# Shaping a minibinder against a YecA family protein

An arginine on a loop of the target, a YecA family protein, offers a binder both a positive charge to pair with and a long side chain to lean against. Beside it lies a hydrophobic surface built from helices, which a 71-residue minibinder covers mainly with its first and third helices. Every structure and binding effect described here is computed rather than measured.

Target sequence: MEGGAGHRARCRGPGGMSKSGANATTTAAKPMLSAGELEAYLRARGRAAPVSCLDGLDGYLTAVLIGPKFIDPQLWLGQLLGERALLATEETREYLAIQAVVHHHNRLSETMAQFPYLYRPQLPTHHAGGLDPIFWSLGFLMATRLAPRAWKSMANPDKPEHATFQALHPLLISTAPIADADIPALAKAILDLREHFKARRNRSMR

Starting binder: MSEEERFFEKIIRAYELLMELKDGEISEEELIKLLDEDPILRAIFNAFAKRWIERYPGKNKEKYERILRKE

Computed backbone of the complex, before any changes:
């Protein structure tokens, strides 16, 4: 009776678990835009957004995170994605964009706080070699405009943060490519500013 | 205003001009006039425009190339 020779995988319904579980998770729950989708979203906002690309976003969020003043997330999310996007309901493209930006912000914050030895500014390759700072610099500078009086001390040579700001010149006020070997010093300068401003930022939260 | 702060203002201004050109809110002729008046602004604008074309090739490429050639 039973064909012992042809031991074929029985065509019992494919245990509903593998089919339903995988398909439902994969298709039903999109937690956020992908990196490419987020970049396209930012670029589509044109002049309404302070940044148009992911390296610009990284610079923007870096300044938000390390700066001398706490910035309410509604303010920087609203500037990045539009104030109307803050009213978006779940599963809209605007909601998924918010989740992607918040994810990037939180990963950046975690890296700086818990894994500083892994931190580096996210810069793309320059076509002529090295790393391209130009949109990262723009993003950083745009975020400083959220608290321009608080950031003015960076330009004051009598303030201790001024020397660290000068160390960041290749990243902030130059259009020239950055050698990869120079990135560790720039990352250290960013982390030094984060630590320098920590008490000042915490006081601004009250 | 410090020299650094003036440079920062030019970075932001150059990007704003790139976006205005992209959106058709400034003419090529008006843009070239502004860039001719400020060599530092022109250098920054050219850097932004070159990177933009490299990342996002499209219908605006010829417009940017014309402006870059008129240095």
């Amino acid at each position: 009776m039973e064909g012992g020779a042809g031991h074929r995988a029985r065509c019992r319904g494919p245990g509903g678990m593998s089919k339903s579980g995988a398909n439902a998770t994969t298709t039903a729950a999109k937690p956020m835009l992908s990196a490419g989708e987020l970049e396209a979203y930012l670029r589509a906002r044109g002049r309404a957004a302070p940044v148009s690309c992911l390296d610009g976003l990284d610079g923007y969020l870096t300044a938000v995170l390390i700066g001398p003043k706490f910035i309410d997330p509604q303010l920087w999310l609203g500037q990045l994605l539009g104030e109307r996007a803050l009213l978006a309901t779940e599963e809209t493209r605007e909601y998924l964009a918010i989740q992607a930006v918040v994810h990037h912000h939180n990963r950046l914050s975690e890296t700086m706080a818990q894994f500083p030895y892994l931190y580096r500014p996210q810069l793309p390759t320059h076509h002529a070699g090295g790393l391209d700072p130009i949109f990262w610099s723009l993003g950083f500078l745009m975020a400083t405009r959220l608290a321009p009086r608080a950031w003015k001390s960076m330009a004051n040579p009598d303030k201790p943060e001024h020397a660290t700001f000068q160390a960041l010149h290749p990243l902030l006020i130059s259009t020239a490519p950055i050698a990869d070997a120079d990135i560790p010093a720039l990352a250290k300068a960013i982390l030094d500013l984060r630590e320098h401003f920590k008490a000042r930022r915490n006081r601004s939260m009250r | 205003m410090s020299e650094e702060e003036r440079f920062f203002e030019k970075i932001i201004r150059a990007y704003e001009l790139l976006m205005e050109l992209k959106d058709g809110e400034i003419s090529e002729e008006e843009l070239i006039k502004l860039l001719d008046e400020d060599p530092i602004l022109r250098a920054i604008f050219n850097a932004f425009a070159k990177r933009w074309i490299e990342r996002y090739p499209g219908k605006n490429k010829e417009k940017y190339e014309r402006i870059l050639r008129k240095e």

Each variant is compared with the reference, meaning the best design up to that point.

## Helix 1 and the hydrophobic surface

Is there any binding penalty from F7->R/E25->D? None; the prediction is a bonus. On binder helix 1, R7 keeps the phenylalanine's contact with target I173 and adds a hydrogen bond to its backbone. In the following loop, D25 retains the salt bridge to target R47 and also rests against it. Either swap could be responsible, and both enter the reference.

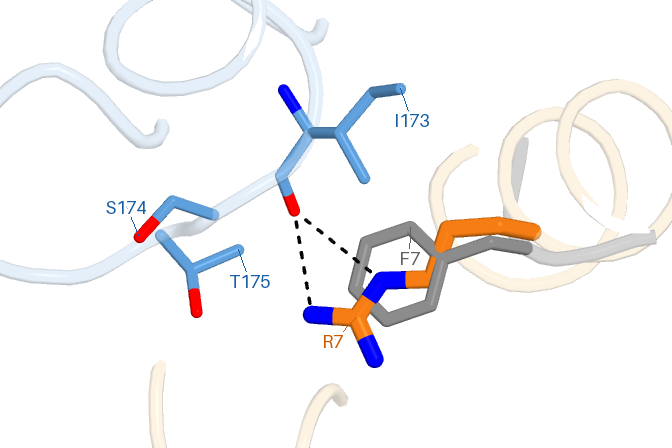
F7->R beside target I173, S174 and T175, with the old side chain gray, the new one orange and target residues blue. Only one of the repeated predictions is pictured each time, with dashes for its possible hydrogen bonds; the text follows the consensus of the predictions, so the two can differ.

Before E5->A/R7->P/F8->G goes on an order sheet, does it hurt binding? No, it is predicted to be essentially neutral. The binder gives up E5's salt bridge to target K152, R7's backbone hydrogen bond, and most of F8's packing against target L141, F165 and I173. Proline and glycine also tend to destabilize helices, so the tolerance is unexplained. The reference stays.

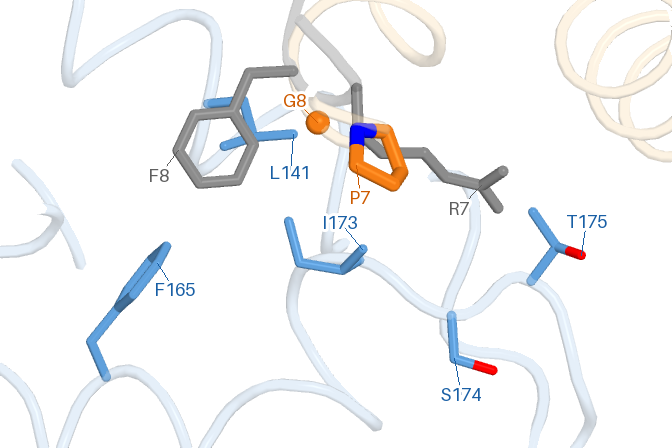
F8->G and R7->P near target L141, F165 and I173.

Would E5->W/Y15->F/D25->Y make binding worse or better? Worse, in the model. Without its hydroxyl, binder position 15 cannot hydrogen-bond to target S52, and it also leaves target F135. W5 and Y25 still touch target K152 and R47, respectively, but forfeit their salt bridges. Aromatic packing seems a poor substitute for this set of polar contacts.

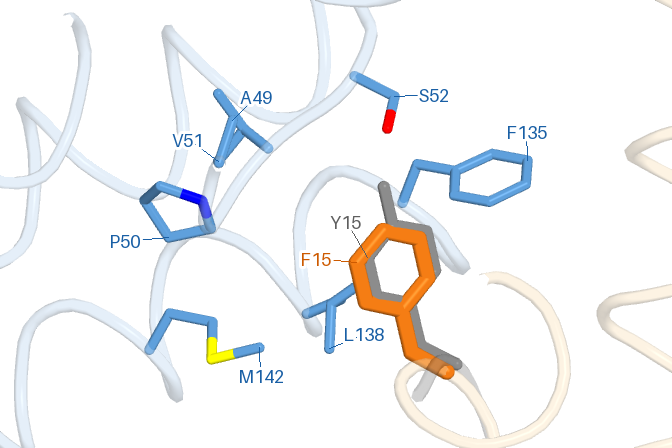
Y15->F among target S52, F135 and L138.

Does F8->W/Y15->S make the binder stickier? No, it is predicted to be far less sticky. W8 still lies against target L141 and F165, but little S15 only grazes target L138 and L141, losing the tyrosine's hold on target S52 and F135. A hydroxyl is probably of little use here without the ring that gives it reach.

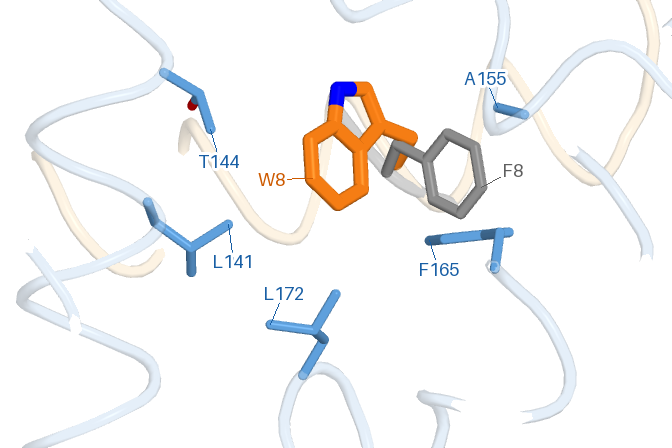
F8->W near target L141, A155 and F165, with the old binder laid onto the new pose.

## Helices 1 and 3 across the site

Does S2->F/M19->E/F48->L carry a binding penalty? Yes, a predicted one. F2 gains packing on target A155, N156 and P157, while E19 stays against target R47. On binder helix 3, however, L48 loses the phenylalanine's contact with target L138, and binder Y15 parts from target F135. Looser central packing may outweigh the gain at the edge.

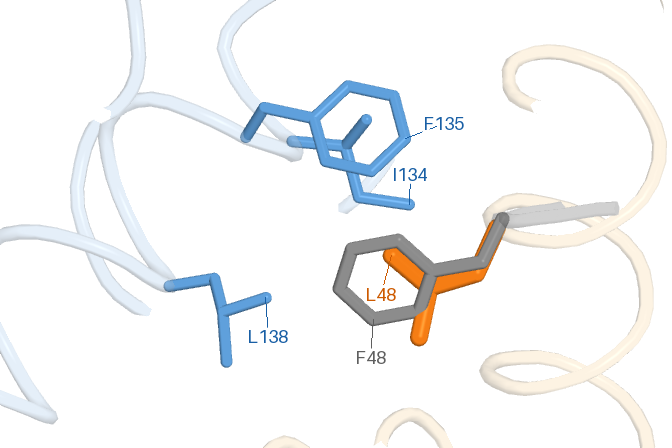
F48->L facing target I134, F135 and L138.

Would ordering E4->N/Y15->V mean giving up some binding? Yes, computed binding suffers badly, and the binder shifts on the target. V15 touches target L138 and L141 but misses S52 and F135, while N4 loses the glutamate's hydrogen bond to target H169. Binder R7 also lets go of target I173, so the disturbance extends beyond the swapped positions.

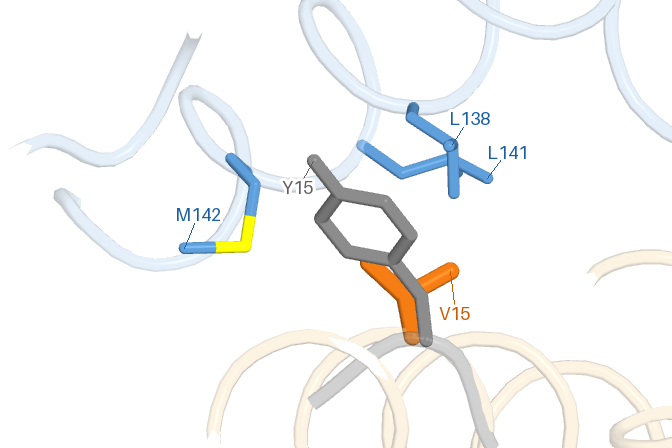
Y15->V near target L138, L141 and M142, with the old binder superimposed on the new pose.

Hypothetically, is binding better or worse with E4->W/A47->M/Y56->D? It is expected to be worse. W4 spreads onto target Q166 but loses the hydrogen bond to target H169, and M47 gains packing on target I134 and T175. In the loop after binder helix 3, D56 abandons the tyrosine's contacts with target E39 and R43. The added bulk apparently fails to repay these losses.

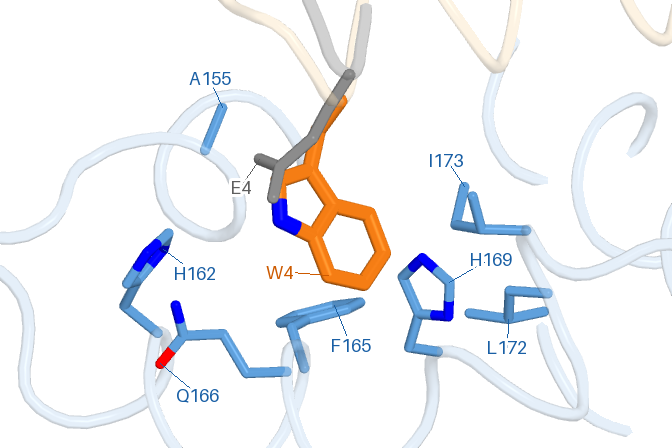
E4->W beside target F165, Q166, H169 and I173.

Is the binder any stickier with I11->V/D25->E? No, it is modelled as less sticky. V11, a carbon smaller than isoleucine, keeps target L141 but loses L138, and binder Y15 trades target F135 for M142. E25 meets target R47 much as the aspartate does. The rearranged hydrophobic packing is a plausible cause, although neither swap is tested alone.

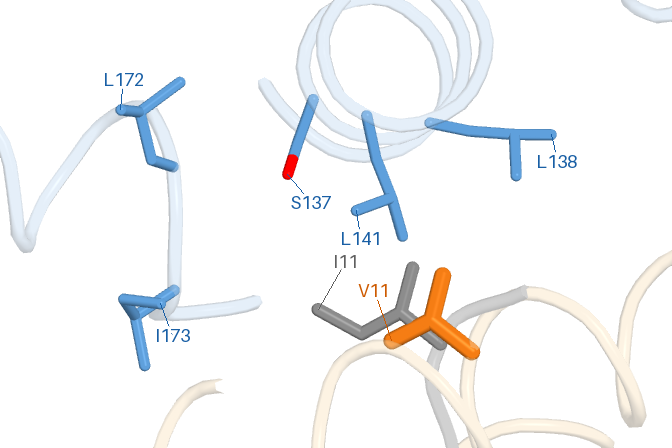
I11->V near target L138 and L141.

Any cost to binding from E4->D/E5->D? None is predicted, and no bonus either. Both swaps keep the charge but shorten its reach. D4 still touches target F165 and I173 without bonding to H169, and D5 only brushes target K152, the glutamate's salt-bridge partner. These polar links at the start of binder helix 1 appear dispensable. The reference is unchanged.

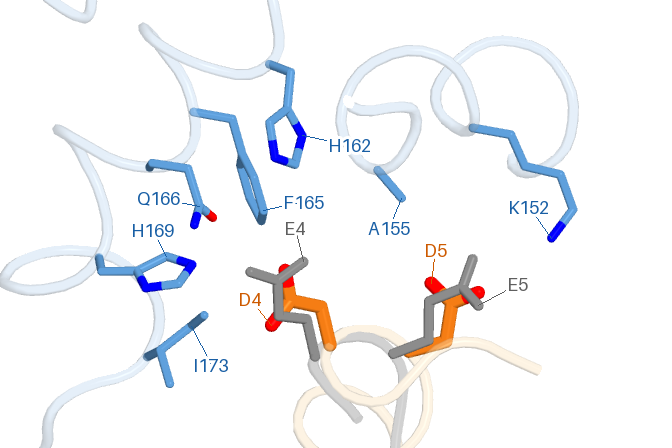
E4->D and E5->D near target K152, F165, H169 and I173.

If Y15->E/W52->L goes into an order, does binding suffer? Yes, severely, according to the prediction. E15 retains only target L138, and places a charge beside hydrophobic residues. On binder helix 3, L52 keeps target F135 but loses the tryptophan's contacts with target R43 and S52. Removing both rings probably weakens the bridge between the target's loop and its helical surface.

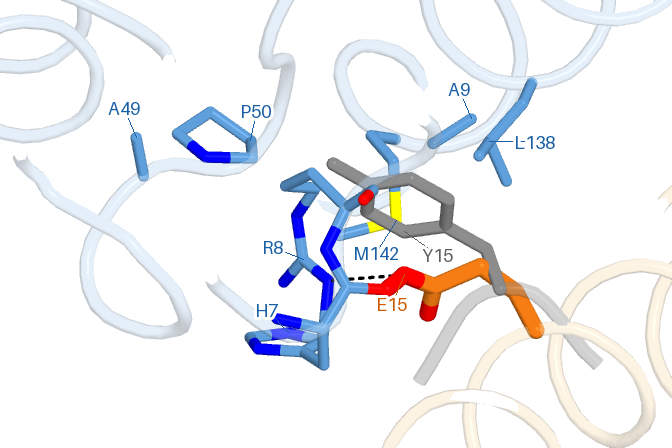
Y15->E near target P50, L138 and M142.

Would E4->T/Y15->M leave binding better or worse? Far worse, as computed. M15 settles against target L138, L141 and M142, yet lacks the tyrosine's contacts with target S52 and F135. T4 moves from target H169 and I173 toward A155 and H162. Alongside the other swaps of binder Y15, this suggests that hydrophobic character alone is insufficient there.

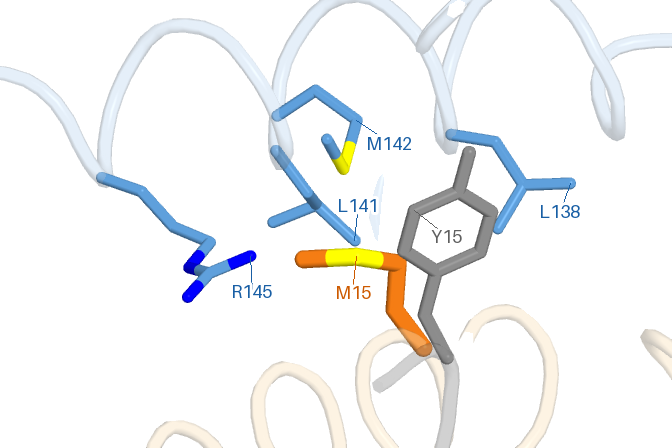
Y15->M near target L138, L141 and M142, with the old binder overlaid on the new pose.

Does E4->D/D23->N/F48->I tighten the binder's grip? No, the predicted grip weakens. D4 keeps its hydrogen bond to target H169, and N23 leans more fully on target R47. I48 holds only target I134, where phenylalanine also covers F135 and L138, and binder Y15 again loses target F135. The resemblance to the F48->L variant makes position 48 the likeliest cause.

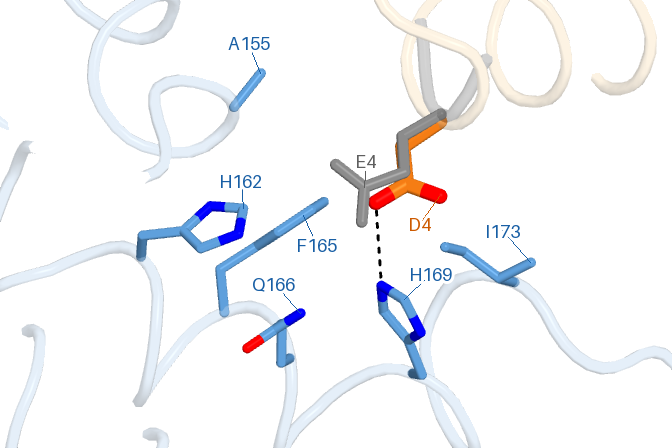
E4->D beside target F165, H169 and I173.

## The target's arginines and the length of helix 1

Is there a binding penalty for I11->T/E20->D? The model shows neither penalty nor bonus. T11 loses target L138, as valine does, and binder R7 releases target I173. Meanwhile, D20 adds a salt bridge to target R47, and binder Y15 gains packing on target P50, S52 and M142. Gains and losses may cancel, and the reference stands.

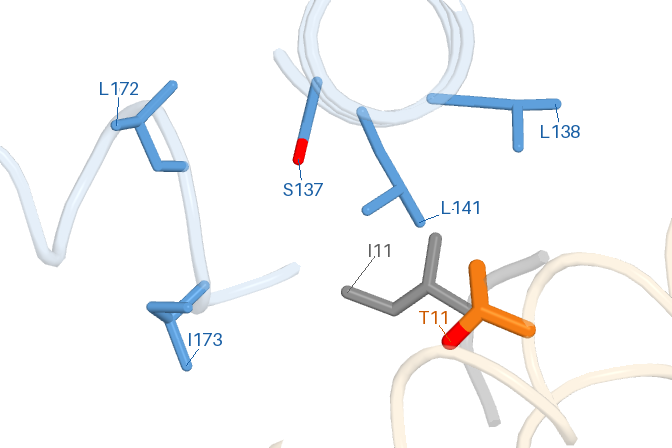
I11->T near target S137, L138 and L141.

Before E20->D/Y56->F/E71->Q is ordered, does it hurt binding? No, it is actually predicted to help. D20 replaces packing on target R47 with a salt bridge, and binder E16 joins it as D25 withdraws. F56 gives up the hydrogen bond to target E39 but keeps target R43 and adds C53. Binder position 71 has no steady contact either way. The credit cannot be divided, and all three swaps join the reference.

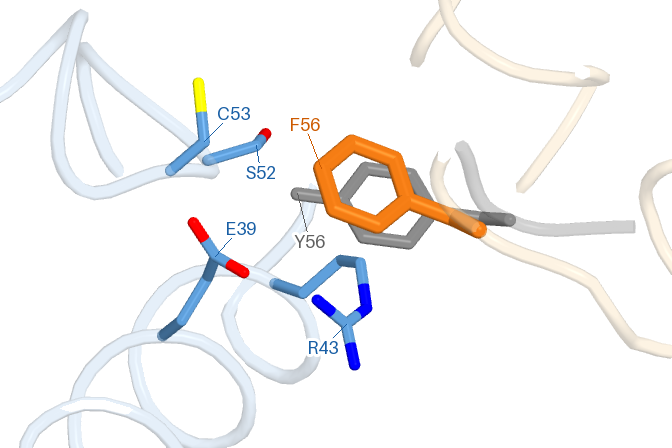
Y56->F among target E39, R43, S52 and C53.

In principle, would R7->Y/F8->K/N46->F make binding worse or better? Neither, by the prediction. Y7 stays on target I173 without the backbone hydrogen bond. K8 loses target F165 but keeps L141 and I173, presumably through lysine's hydrocarbon stem. Binder position 46 remains off the interface. Position 8 again looks tolerant, and the reference is kept.

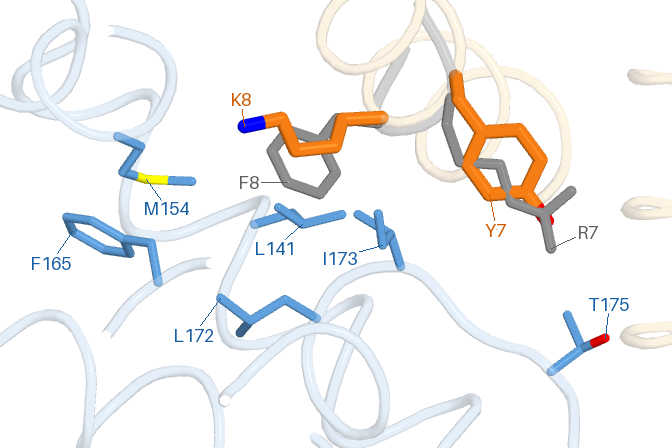
F8->K and R7->Y near target L141, F165 and I173.

Does A14->S/M19->I/E65->K make the binder stickier? Yes, stickier in the model. I19 touches target G46 and R47 just as methionine does, and binder positions 14 and 65 make no steady contact before or after. Binder P57 gains target R43, while binder D23 loses a hydrogen bond to the backbone of target R47. These contacts do not readily explain the improvement. All three swaps carry forward.

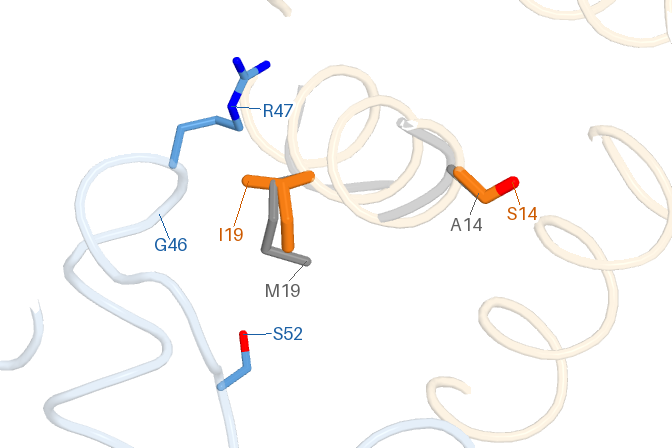
M19->I and A14->S with target G46, R47 and S52.

Any binding penalty from F8->N/I11->L/E16->D? Yes, a penalty is predicted. N8 keeps target L141 but loses F165 and I173, while L11 preserves the isoleucine's contacts. D16 pairs only with target R47, whereas the longer glutamate also reaches target R145. Binder E4 loses its packing too. Since other variants tolerate losing F8, the missing salt bridge may contribute, and these swaps are left behind.

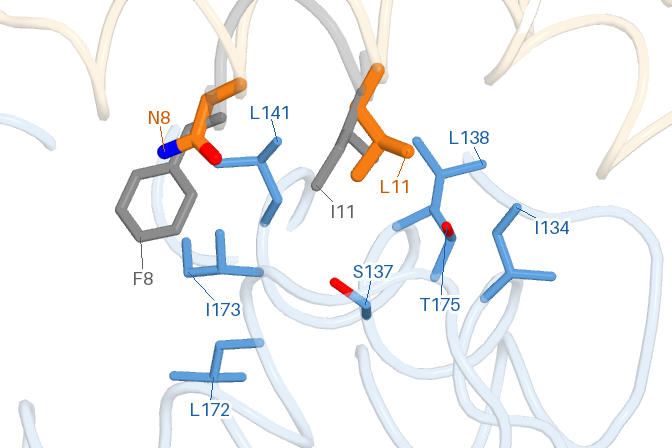
I11->L and F8->N near target L138, L141 and I173.

## The interface as a whole

The best design is the reference formed by A14->S/M19->I/E65->K. Relative to the start it carries F7->R/A14->S/M19->I/E20->D/E25->D/Y56->F/E65->K/E71->Q. Its predicted binding is far better, and its interface is modelled with confidence.

Final binder: MSEEERRFEKIIRSYELLIDLKDGDISEEELIKLLDEDPILRAIFNAFAKRWIERFPGKNKEKYKRILRKQ

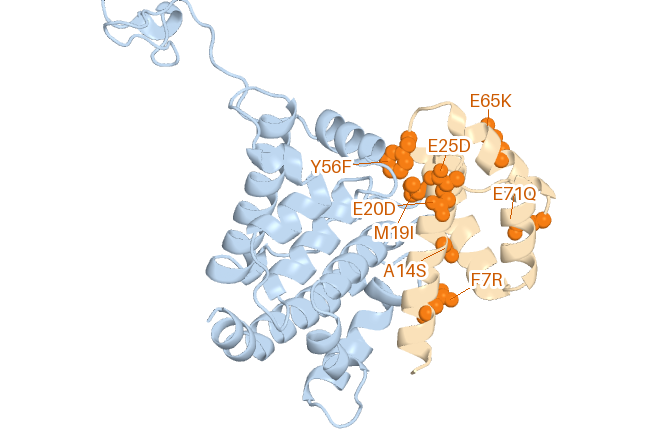
The final complex, with the target pale blue, the binder pale orange and side chains that differ from the start as orange spheres.

What does this target want from a binder? The predictions favor an aromatic center: tyrosine at binder position 15, bonding to target S52 while touching F135 and L138, and phenylalanine at 48, covering target I134, F135 and L138. Binder W52, I11 and I12 extend this packing, while binder R51 and R55, never varied, pair with target D132 and D55.

Around that center, the favored design has a glutamate at 16 spanning target R47 and R145, an aspartate at 20 and an isoleucine at 19 against target R47, a phenylalanine at 56 against target R43, and an arginine at 7 bonding to the backbone of target I173. Binder positions 4, 5 and 8 appear more forgiving. Because swaps always come in groups, these assignments are inferences.

The predictions argue against aliphatic replacements for binder F48 and, more tentatively, against aspartate at 16 or 56. Above all, they favor keeping Y15: every variant replacing it fares worse, and far worse when the ring goes too.